Substitutions in a minibinder against esterase TesA

The target is esterase TesA from Clostridia: MKIICAGDSLTYGYGVRENECWVSLLQANSSHEIINKGVNGDTTSSLLNRSYEDILSLKPCYAIIMCGTNDFLMGSSLNRTFDNIKLLYEEMINSSIKVILMTPPPVFSDFAKERWSSFIDYTKVNLKIKELGELIKDFSIANDIKSINLFKFFEKYQNEFNNLFSDGIHLTAKGHLLIYNNLENLKLLH

The starting binder, 86 residues long: SKETKREAIARYLRLLEKNAQELGEFLESMAEAIRDMTAKRISGDVGPATFKAFMAERQRIYDGQVGRFNRRQAENKAKLAAALLR

In silico complex, binder last:
């Protein structure tokens, strides 16, 4: 199968070696062709803009979509961010591409306040990511879509966030490994 | 299968409109954030150094987002023009 992972810097693997990104770990441990189409800094609107060239034209069997963190860091509304995700889904289905929707992990406010921006309300950002996860869950149930809630999954590891996050937004190699282990345990591509 | 001429025209017209809407929403959110911080500066809840740092950060964010918008719209306009010529 050809599988495209589309999203932002959390998919691209910003700040880690190529072989440490969760997408690369999936590729190394799969017989499937897994292609990383993460773009640093992308919002859901940016992803929608490039979806033809980066996803549809490549005719994958599956698209794994994780995006929204940059939208909320910029102050975008929950509803408009979710509307863009729904449009991405509709584009995939209209092209006979199966979809896995992933909710992003939280941001680590302790690091982000010091290392990213002191002017962003990271409690509000995390609330929006959490609420996006609930919208994705409800939408996925209603449409028989596979979904993964990394926000909830990472909450179990709050005591390890110092090791999982680099600047509070982006992940360490250990953070990427945690994503990979979750995906392997769920066996979503089997 | 390849995107038809009609499908390409519809896609890039829709993206042009949606990107303009996104920029408008960003500008509204930016104005609200600046208005709120200005009120805090006037009330004395925020000092002049903090206000200056906030405004410098706002300027960097504005420049980045307007740059992204301009690049997207130039690309979408070029793709629309190419589709119209097919």
């Amino acid at each position: 199968m050809k599988i495209i992972c589309a999203g932002d810097s959390l998919t691209y693997g910003y700040g880690v070696r190529e072989n440490e990104c969760w997408v690369s770990l999936l590729q190394a441990n799969s017989s499937h062709e897994i292609i990383n189409k993460g773009v640093n800094g992308d919002t859901t609107s940016s992803l929608l803009n490039r979806s033809y060239e980066d996803i549809l034209s490549l005719k994958p069997c599956y698209a794994i979509i994780m995006c929204g963190t940059n939208d909320f860091l910029m102050g975008s509304s929950l509803n408009r961010t979710f509307d863009n995700i729904k449009l991405l889904y509709e584009e995939m289905i209209n092209s006979s591409i199966k979809v896995i929707l992933m909710t992003p992990p939280p941001v680590f406010s302790d690091f982000a306040k010091e290392r990213w921006s002191s002017f962003i309300d990271y409690t509000k950002v995390n609330l929006k990511i959490k609420e996006l996860g609930e919208l994705i869950k409800d939408f996925s149930i209603a449409n028989d879509i596979k979904s993964i809630n990394l926000f909830k999954f990472f909450e179990k590891y709050q005591n390890e966030f110092n090791n999982l996050f680099s600047d509070g937004i982006h992940l360490t190699a250990k953070g990427h490994l945690l994503i990979y282990n979750n995906l392997e345990n769920l066996k979503l591509l089997h | 299968s390849k995107e038809t001429k009609r499908e390409a025209i519809a896609r890039y017209l829709r993206l042009l409109e949606k990107n303009a809407q996104e920029l408008g929403e960003f500008l509204e959110s930016m104005a609200e954030a600046i208005r709120d911080m200005t009120a805090k500066r006037i009330s004395g809840d925020v000092g002049p150094a903090t206000f200056k740092a906030f405004m410098a950060e706002r300027q960097r964010i504005y420049d980045g987002q307007v740059g992204r918008f301009n690049r997207r719209q130039a690309e979408n306009k070029a793709k629309l023009a190419a589709a119209l010529l097919r």

Nothing here is measured in a lab: every structure and effect is a computed prediction.

1. What does R68K do, when this arginine in the binder's second helix only grazes the target's T43, S46 and M74? Predicted affinity is far lower, and the starting design remains the running best. The variant cannot be placed reliably on the target. The charge is unchanged, and such light contacts do not explain so large a loss.

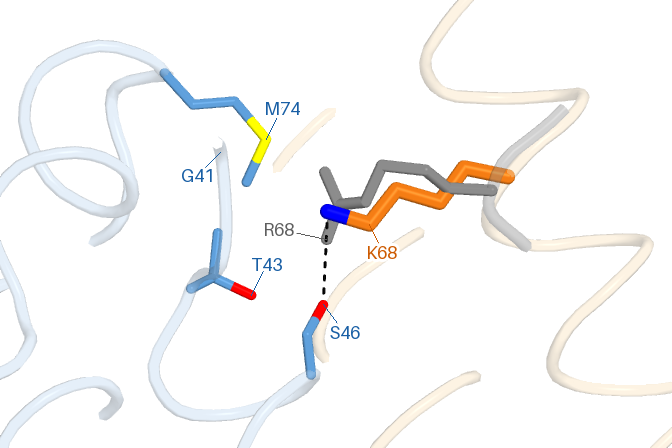
R68K near the target's G41, T43, S46 and M74, with the old side chain gray, the new one orange and target residues blue. Dashes in these pictures mark polar contacts in a single prediction; a bond that most other predictions lack is treated as absent in the text.

2. How does E22Q fare, given that E22 in the binder's first helix hydrogen-bonds to the target's S45? It leaves predicted affinity much lower. No dependable binding arrangement emerges. Glutamine is similar in size and can still form hydrogen bonds, so the negative charge may be what matters.

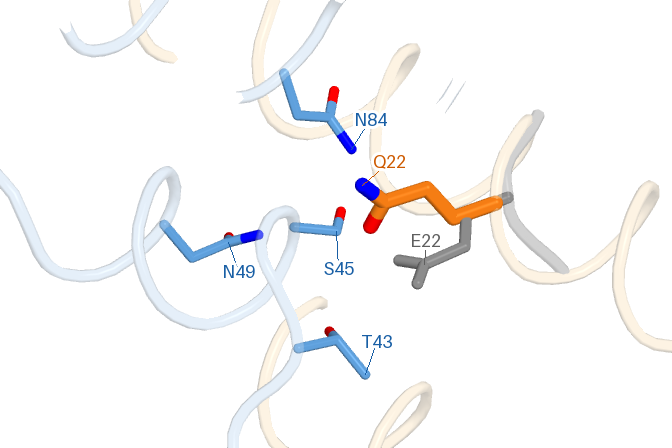
E22Q laid onto the earlier design's pose, beside the target's T43, S45, N49 and N84.

3. What follows from E3M with L15N, where the binder's loop residue E3 rests against the target's Y52 with a backbone hydrogen bond, and L15 lies against the target's L48 and N49? Predicted affinity is far lower. The binder's position becomes uncertain. A polar asparagine may be a poor substitute for leucine's nonpolar surface, though neither substitution is tested alone.

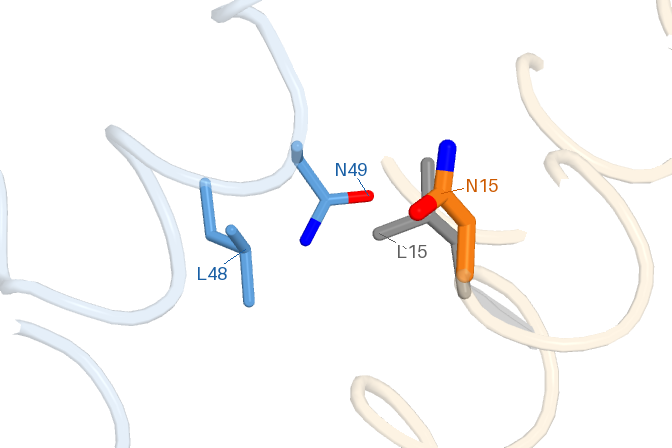
L15N overlaid on the earlier pose, with the target's L48 and N49.

4. What is the effect of K79T, which replaces a second-helix lysine salt-bridged to the target's E53? The variant has much lower predicted affinity. It finds no convincing fit, plausibly because threonine is short and uncharged and cannot maintain the bridge.

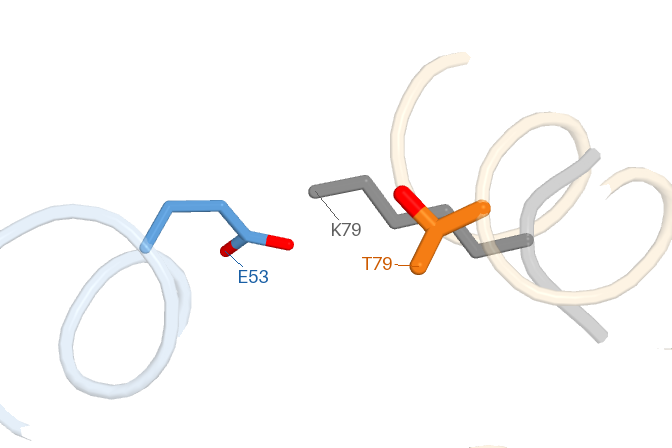
K79T overlaid on the earlier pose, with the target's E53.

5. What happens with S29A and I61M, when the binder's S29 just brushes the target's M74 and G75, and its I61 has no lasting target contact? Predicted affinity is higher, and both substitutions enter the running best. A29, in the first helix, settles against the target's loop residue G75, while M61, in the second, still makes no regular contact. The binder's R14 now meets the target's L87, and its N19 gains a hydrogen bond to the target's S45, although its E22 sits near the target's similarly charged D71. A small, helix-friendly alanine may fit the loop more snugly, but M61 could also contribute.

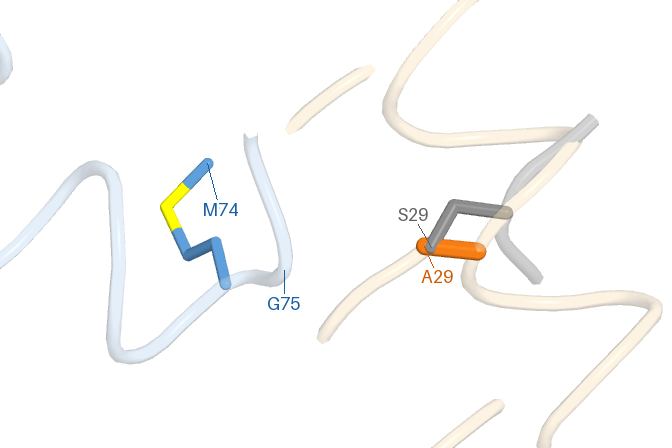
S29A beside the target's M74 and G75.

6. How do R11H and K79Q fare, given that the binder's first-helix R11 leans on the target's Y52 and pairs with its E91, while K79 pairs with the target's E53? This round gives far lower predicted affinity. No reliable complex is modelled. Losing both salt bridges is a likely cause, since glutamine is neutral and histidine mostly so.

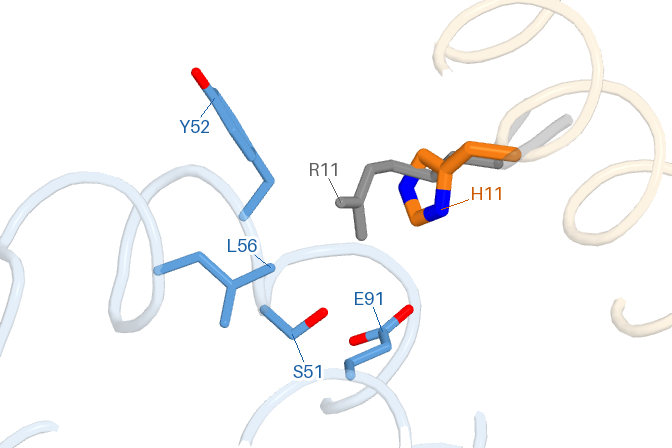
R11H laid onto the earlier pose, among the target's S51, Y52, L56 and E91.

7. What about L15K with F54L, where the binder's L15 contacts the target's L48 and N49, and its second-helix F54 contacts the target's F119? Predicted affinity ends up much lower. The binder has no clear placement. Putting a charge against the target's L48 and taking a ring away from its F119 could each weaken nonpolar packing.

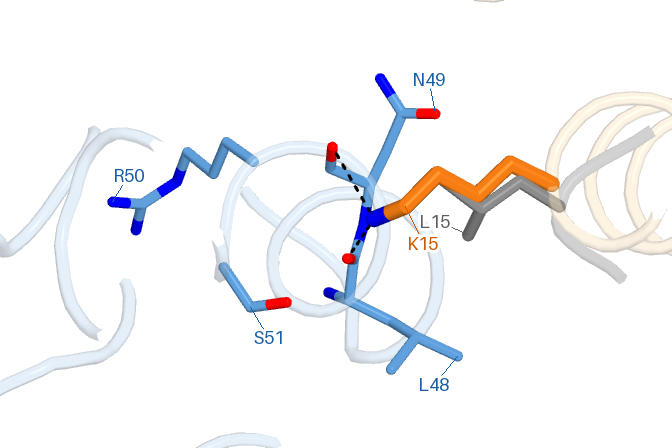
L15K with the target's L48, N49, R50 and S51.

8. What comes of F54Y and E57V, when the binder's F54 lies against the target's F119 and its E57 hydrogen-bonds to the target's S117? Together they give far lower predicted affinity. Both new side chains touch F119, but valine cannot keep the hydrogen bond. The binder's M37 and T50 also lose contact with F119, and its A29 leaves the target's G75. The fit around these target loops seems easily disturbed, though either substitution could be responsible.

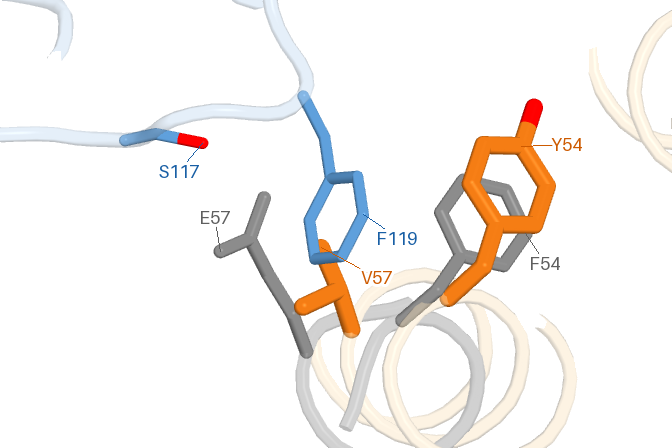
F54Y and E57V beside the target's S117 and F119.

9. How does Q65D affect the binder, whose second-helix Q65 rests on the target's M74? Predicted affinity is lower. Aspartate scarcely reaches M74, and although the binder's F69 now touches that methionine, its N19 loses hydrogen bonds to the target's S45 and N49. A shorter, charged side chain probably makes a poorer neighbor for nonpolar methionine.

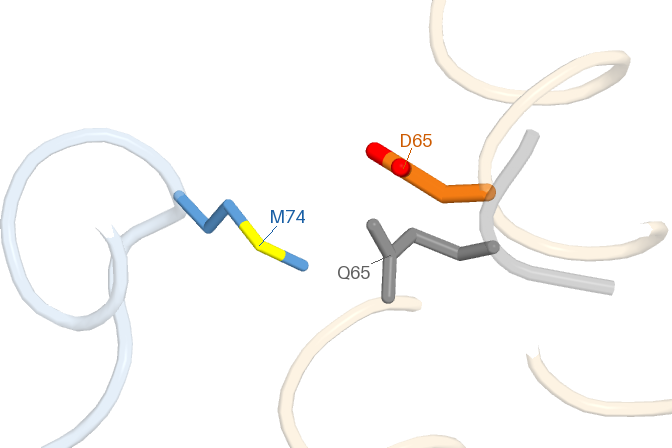
Q65D next to the target's M74.

10. What do N19K and K79H do, where the binder's N19 hydrogen-bonds to the target's S45 and N49, and its K79 bridges to the target's E53? They leave predicted affinity far lower. The binder shifts: K19 bonds to the target's S46 instead, and H79 has no consistent partner. The binder's E3 and R11 come off the target's Y52, and R11 loses its bridge to the target's E91. The original pair may help keep the helices aligned on the target.

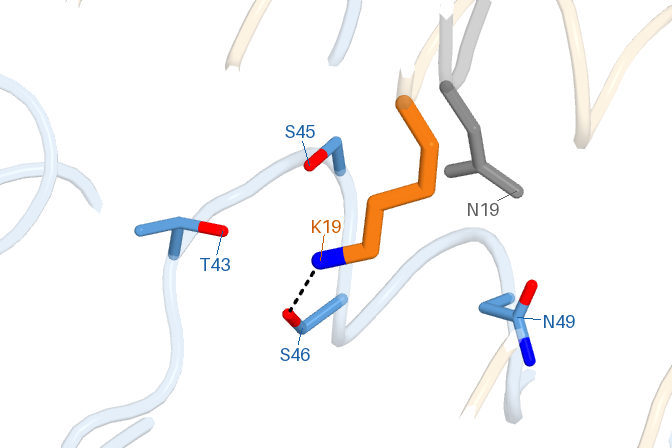
N19K among the target's T43, S45, S46 and N49.

11. What happens when E3L accompanies R68K, with the binder's E3 lying against the target's Y52 and its R68 now hydrogen-bonded to the target's S46? Predicted affinity is higher, so the running best takes on both. L3 keeps the contact with Y52, while K68 only skims S46. The binder's R11 gains hydrogen bonds to the target's S51 and to the backbone of its L48 and N49. Leucine may suit the tyrosine ring better than glutamate does. R68K alone fares badly in round 1, but positions 29 and 61 also differ here, so E3L cannot take sole credit.

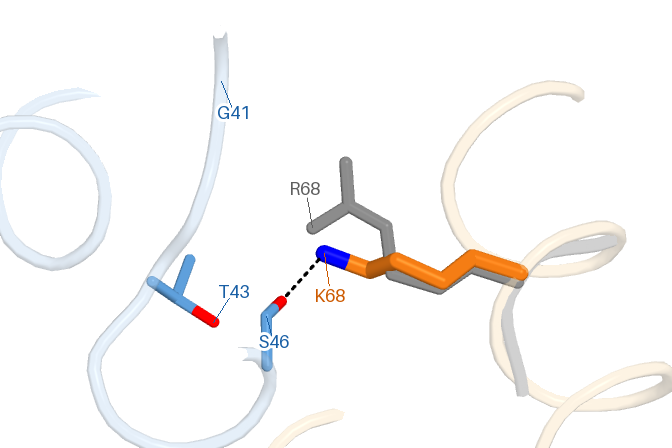
R68K beside the target's G41, T43 and S46.

12. How does R72L fare, replacing a second-helix arginine that lies across the target's S46 and N49? It gives higher predicted affinity and joins the running best. L72 rests on N49. The binder's K68 gains a hydrogen bond to the target's T43, and its E22 trades a hydrogen bond with the target's S45 for contact with the target's M74 and R80. A compact, uncharged leucine may let the surrounding side chains settle more favorably.

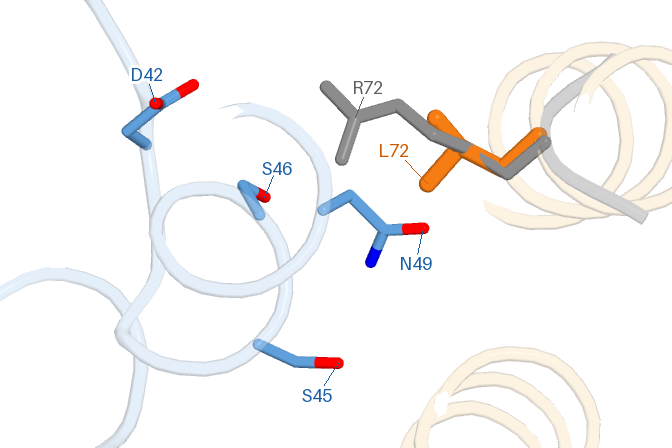
R72L with the target's D42, S45, S46 and N49.

13. What does E22H do, now that the binder's E22 hydrogen-bonds to the target's T43, touches its S45, M74 and R80, and lies near its D71? Predicted affinity comes out lower. Histidine retains only the S45 contact. The binder also loses its N19 bond to S45, its F26 contact with M74 and its M37 contact with the target's F119. Together with E22Q, this suggests that glutamate suits the site despite the nearby aspartate, perhaps helped by the target's positive R80.

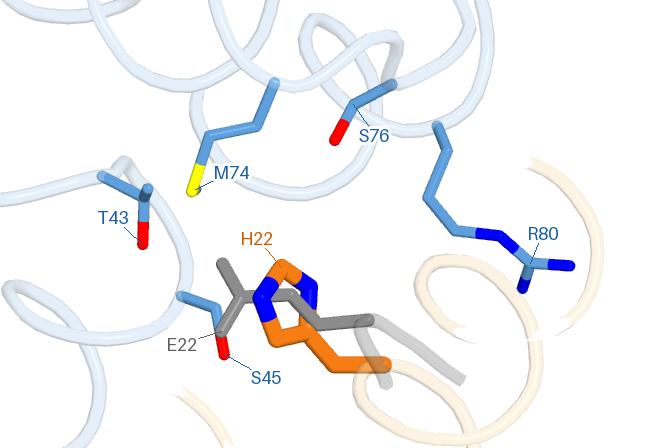
E22H among the target's T43, S45, M74, S76 and R80.

14. What results from R11D with N19G, when the binder's R11 engages the target's L48 backbone, S51, Y52 and E91, and its N19 bonds to the target's S45 and N49? Predicted affinity is far lower. The variant has no trustworthy docked position. Aspartate is short and may repel E91, while glycine has no side chain to bond with and tends to loosen helices. Either could account for the loss.

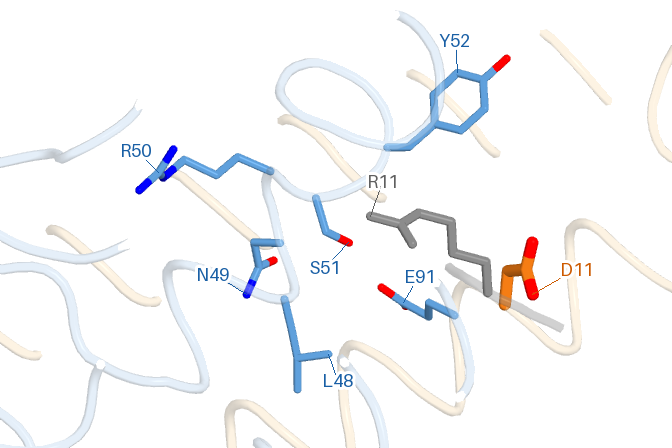
R11D overlaid on the earlier pose, with the target's L48, N49, R50, S51, Y52 and E91.

15. What about Q21E, at a first-helix glutamine in only faint contact with the target's R80? Predicted affinity is essentially unchanged, and the running best keeps Q21. Glutamate's contact is just as faint, probably too marginal for the opposite charges to add much.

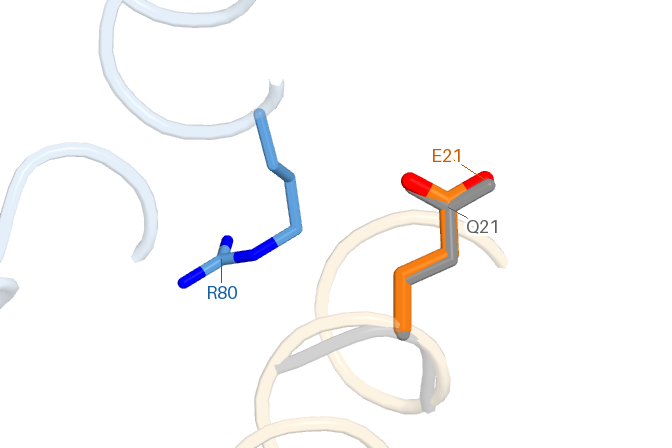
Q21E near the target's R80.

16. How do L15K and K79Y fare, replacing the binder's leucine against the target's L48 and N49 and its lysine paired with the target's E53? The pair has much lower predicted affinity. No well-defined complex emerges. Tyrosine cannot form the salt bridge, and lysine may sit poorly against L48, though this round cannot separate the two effects.

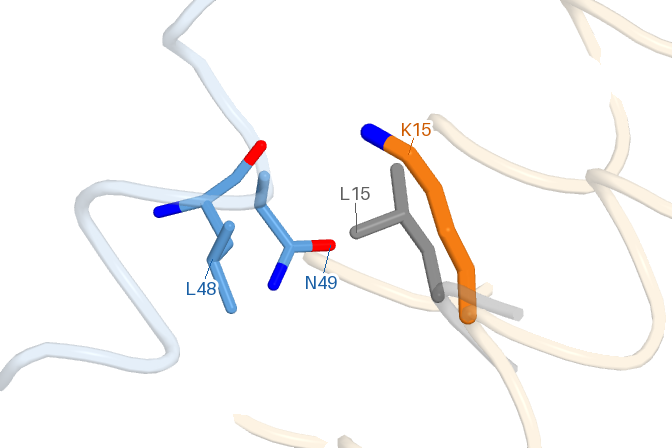
L15K laid onto the earlier pose, beside the target's L48 and N49.

17. What follows from E57D and N76Q, where the binder's E57 bonds to the target's S117 and touches its F119, and second-helix N76 bonds to the target's N49? Predicted affinity is far lower. Q76 keeps its hydrogen bond, and D57 still touches F119 but no longer bonds to S117. The binder's T50 leaves F119, while its R14 gains a salt bridge to the target's E91. As with valine in round 8, a lack of reach at position 57 is a plausible but unconfirmed cause.

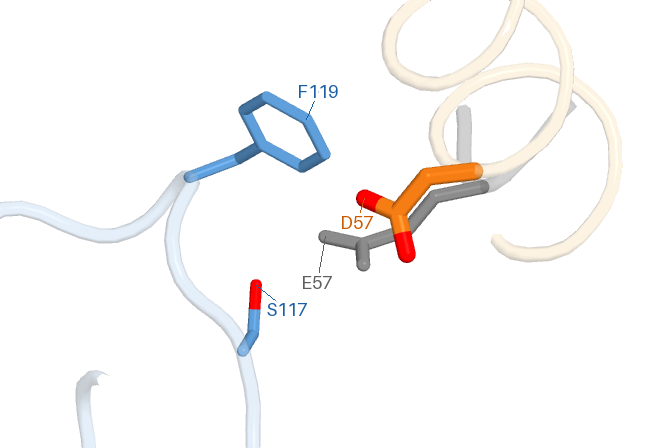
E57D with the target's S117 and F119.

The best design overall comes from round 12 and carries E3L, S29A, I61M, R68K and R72L. Its interface is modelled with confidence, and its predicted affinity is far higher than that of the starting design.

Its sequence: SKLTKREAIARYLRLLEKNAQELGEFLEAMAEAIRDMTAKRISGDVGPATFKAFMAERQRMYDGQVGKFNRLQAENKAKLAAALLR

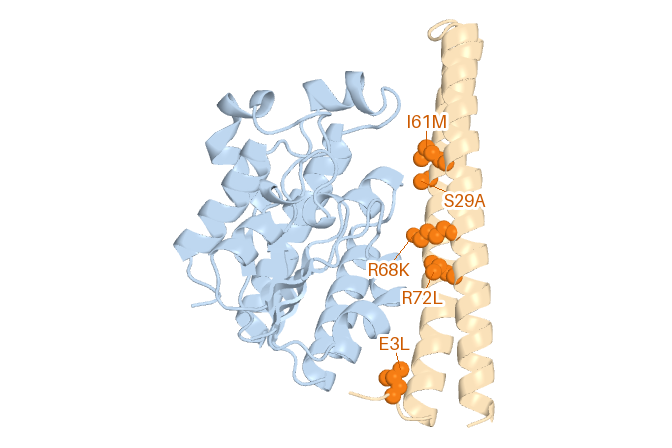
The whole final complex, with the target pale blue, the binder pale orange and side chains that differ from the start as orange spheres.

What does TesA want from a binder? Along the target's helical surface, the predictions favor long, positive side chains at binder positions 11 and 79, paired with the target's E91 and E53. Between them, they favor the binder's L15 against the target's L48 and N49, and its N19 hydrogen-bonded to the target's S45 and N49. Near the target's M74, the binder's E22 and Q65 are preferred, while at the loop bearing the target's S117 and F119, the binder's F54 supplies a ring and its E57 a hydrogen bond. Leucine is favored over arginine at binder position 72. Leucine at position 3, on the target's Y52, and alanine at 29, on its G75, also appear suitable.

The predictions argue against removing those salt bridges, putting polar or charged residues at binder position 15, replacing E22 with glutamine or histidine, or shortening E57 or Q65. The evidence is most direct at binder positions 22, 65, 72 and 79, each changed on its own. The other preferences rest on paired substitutions, and lysine at position 68 seems to depend on the rest of the design.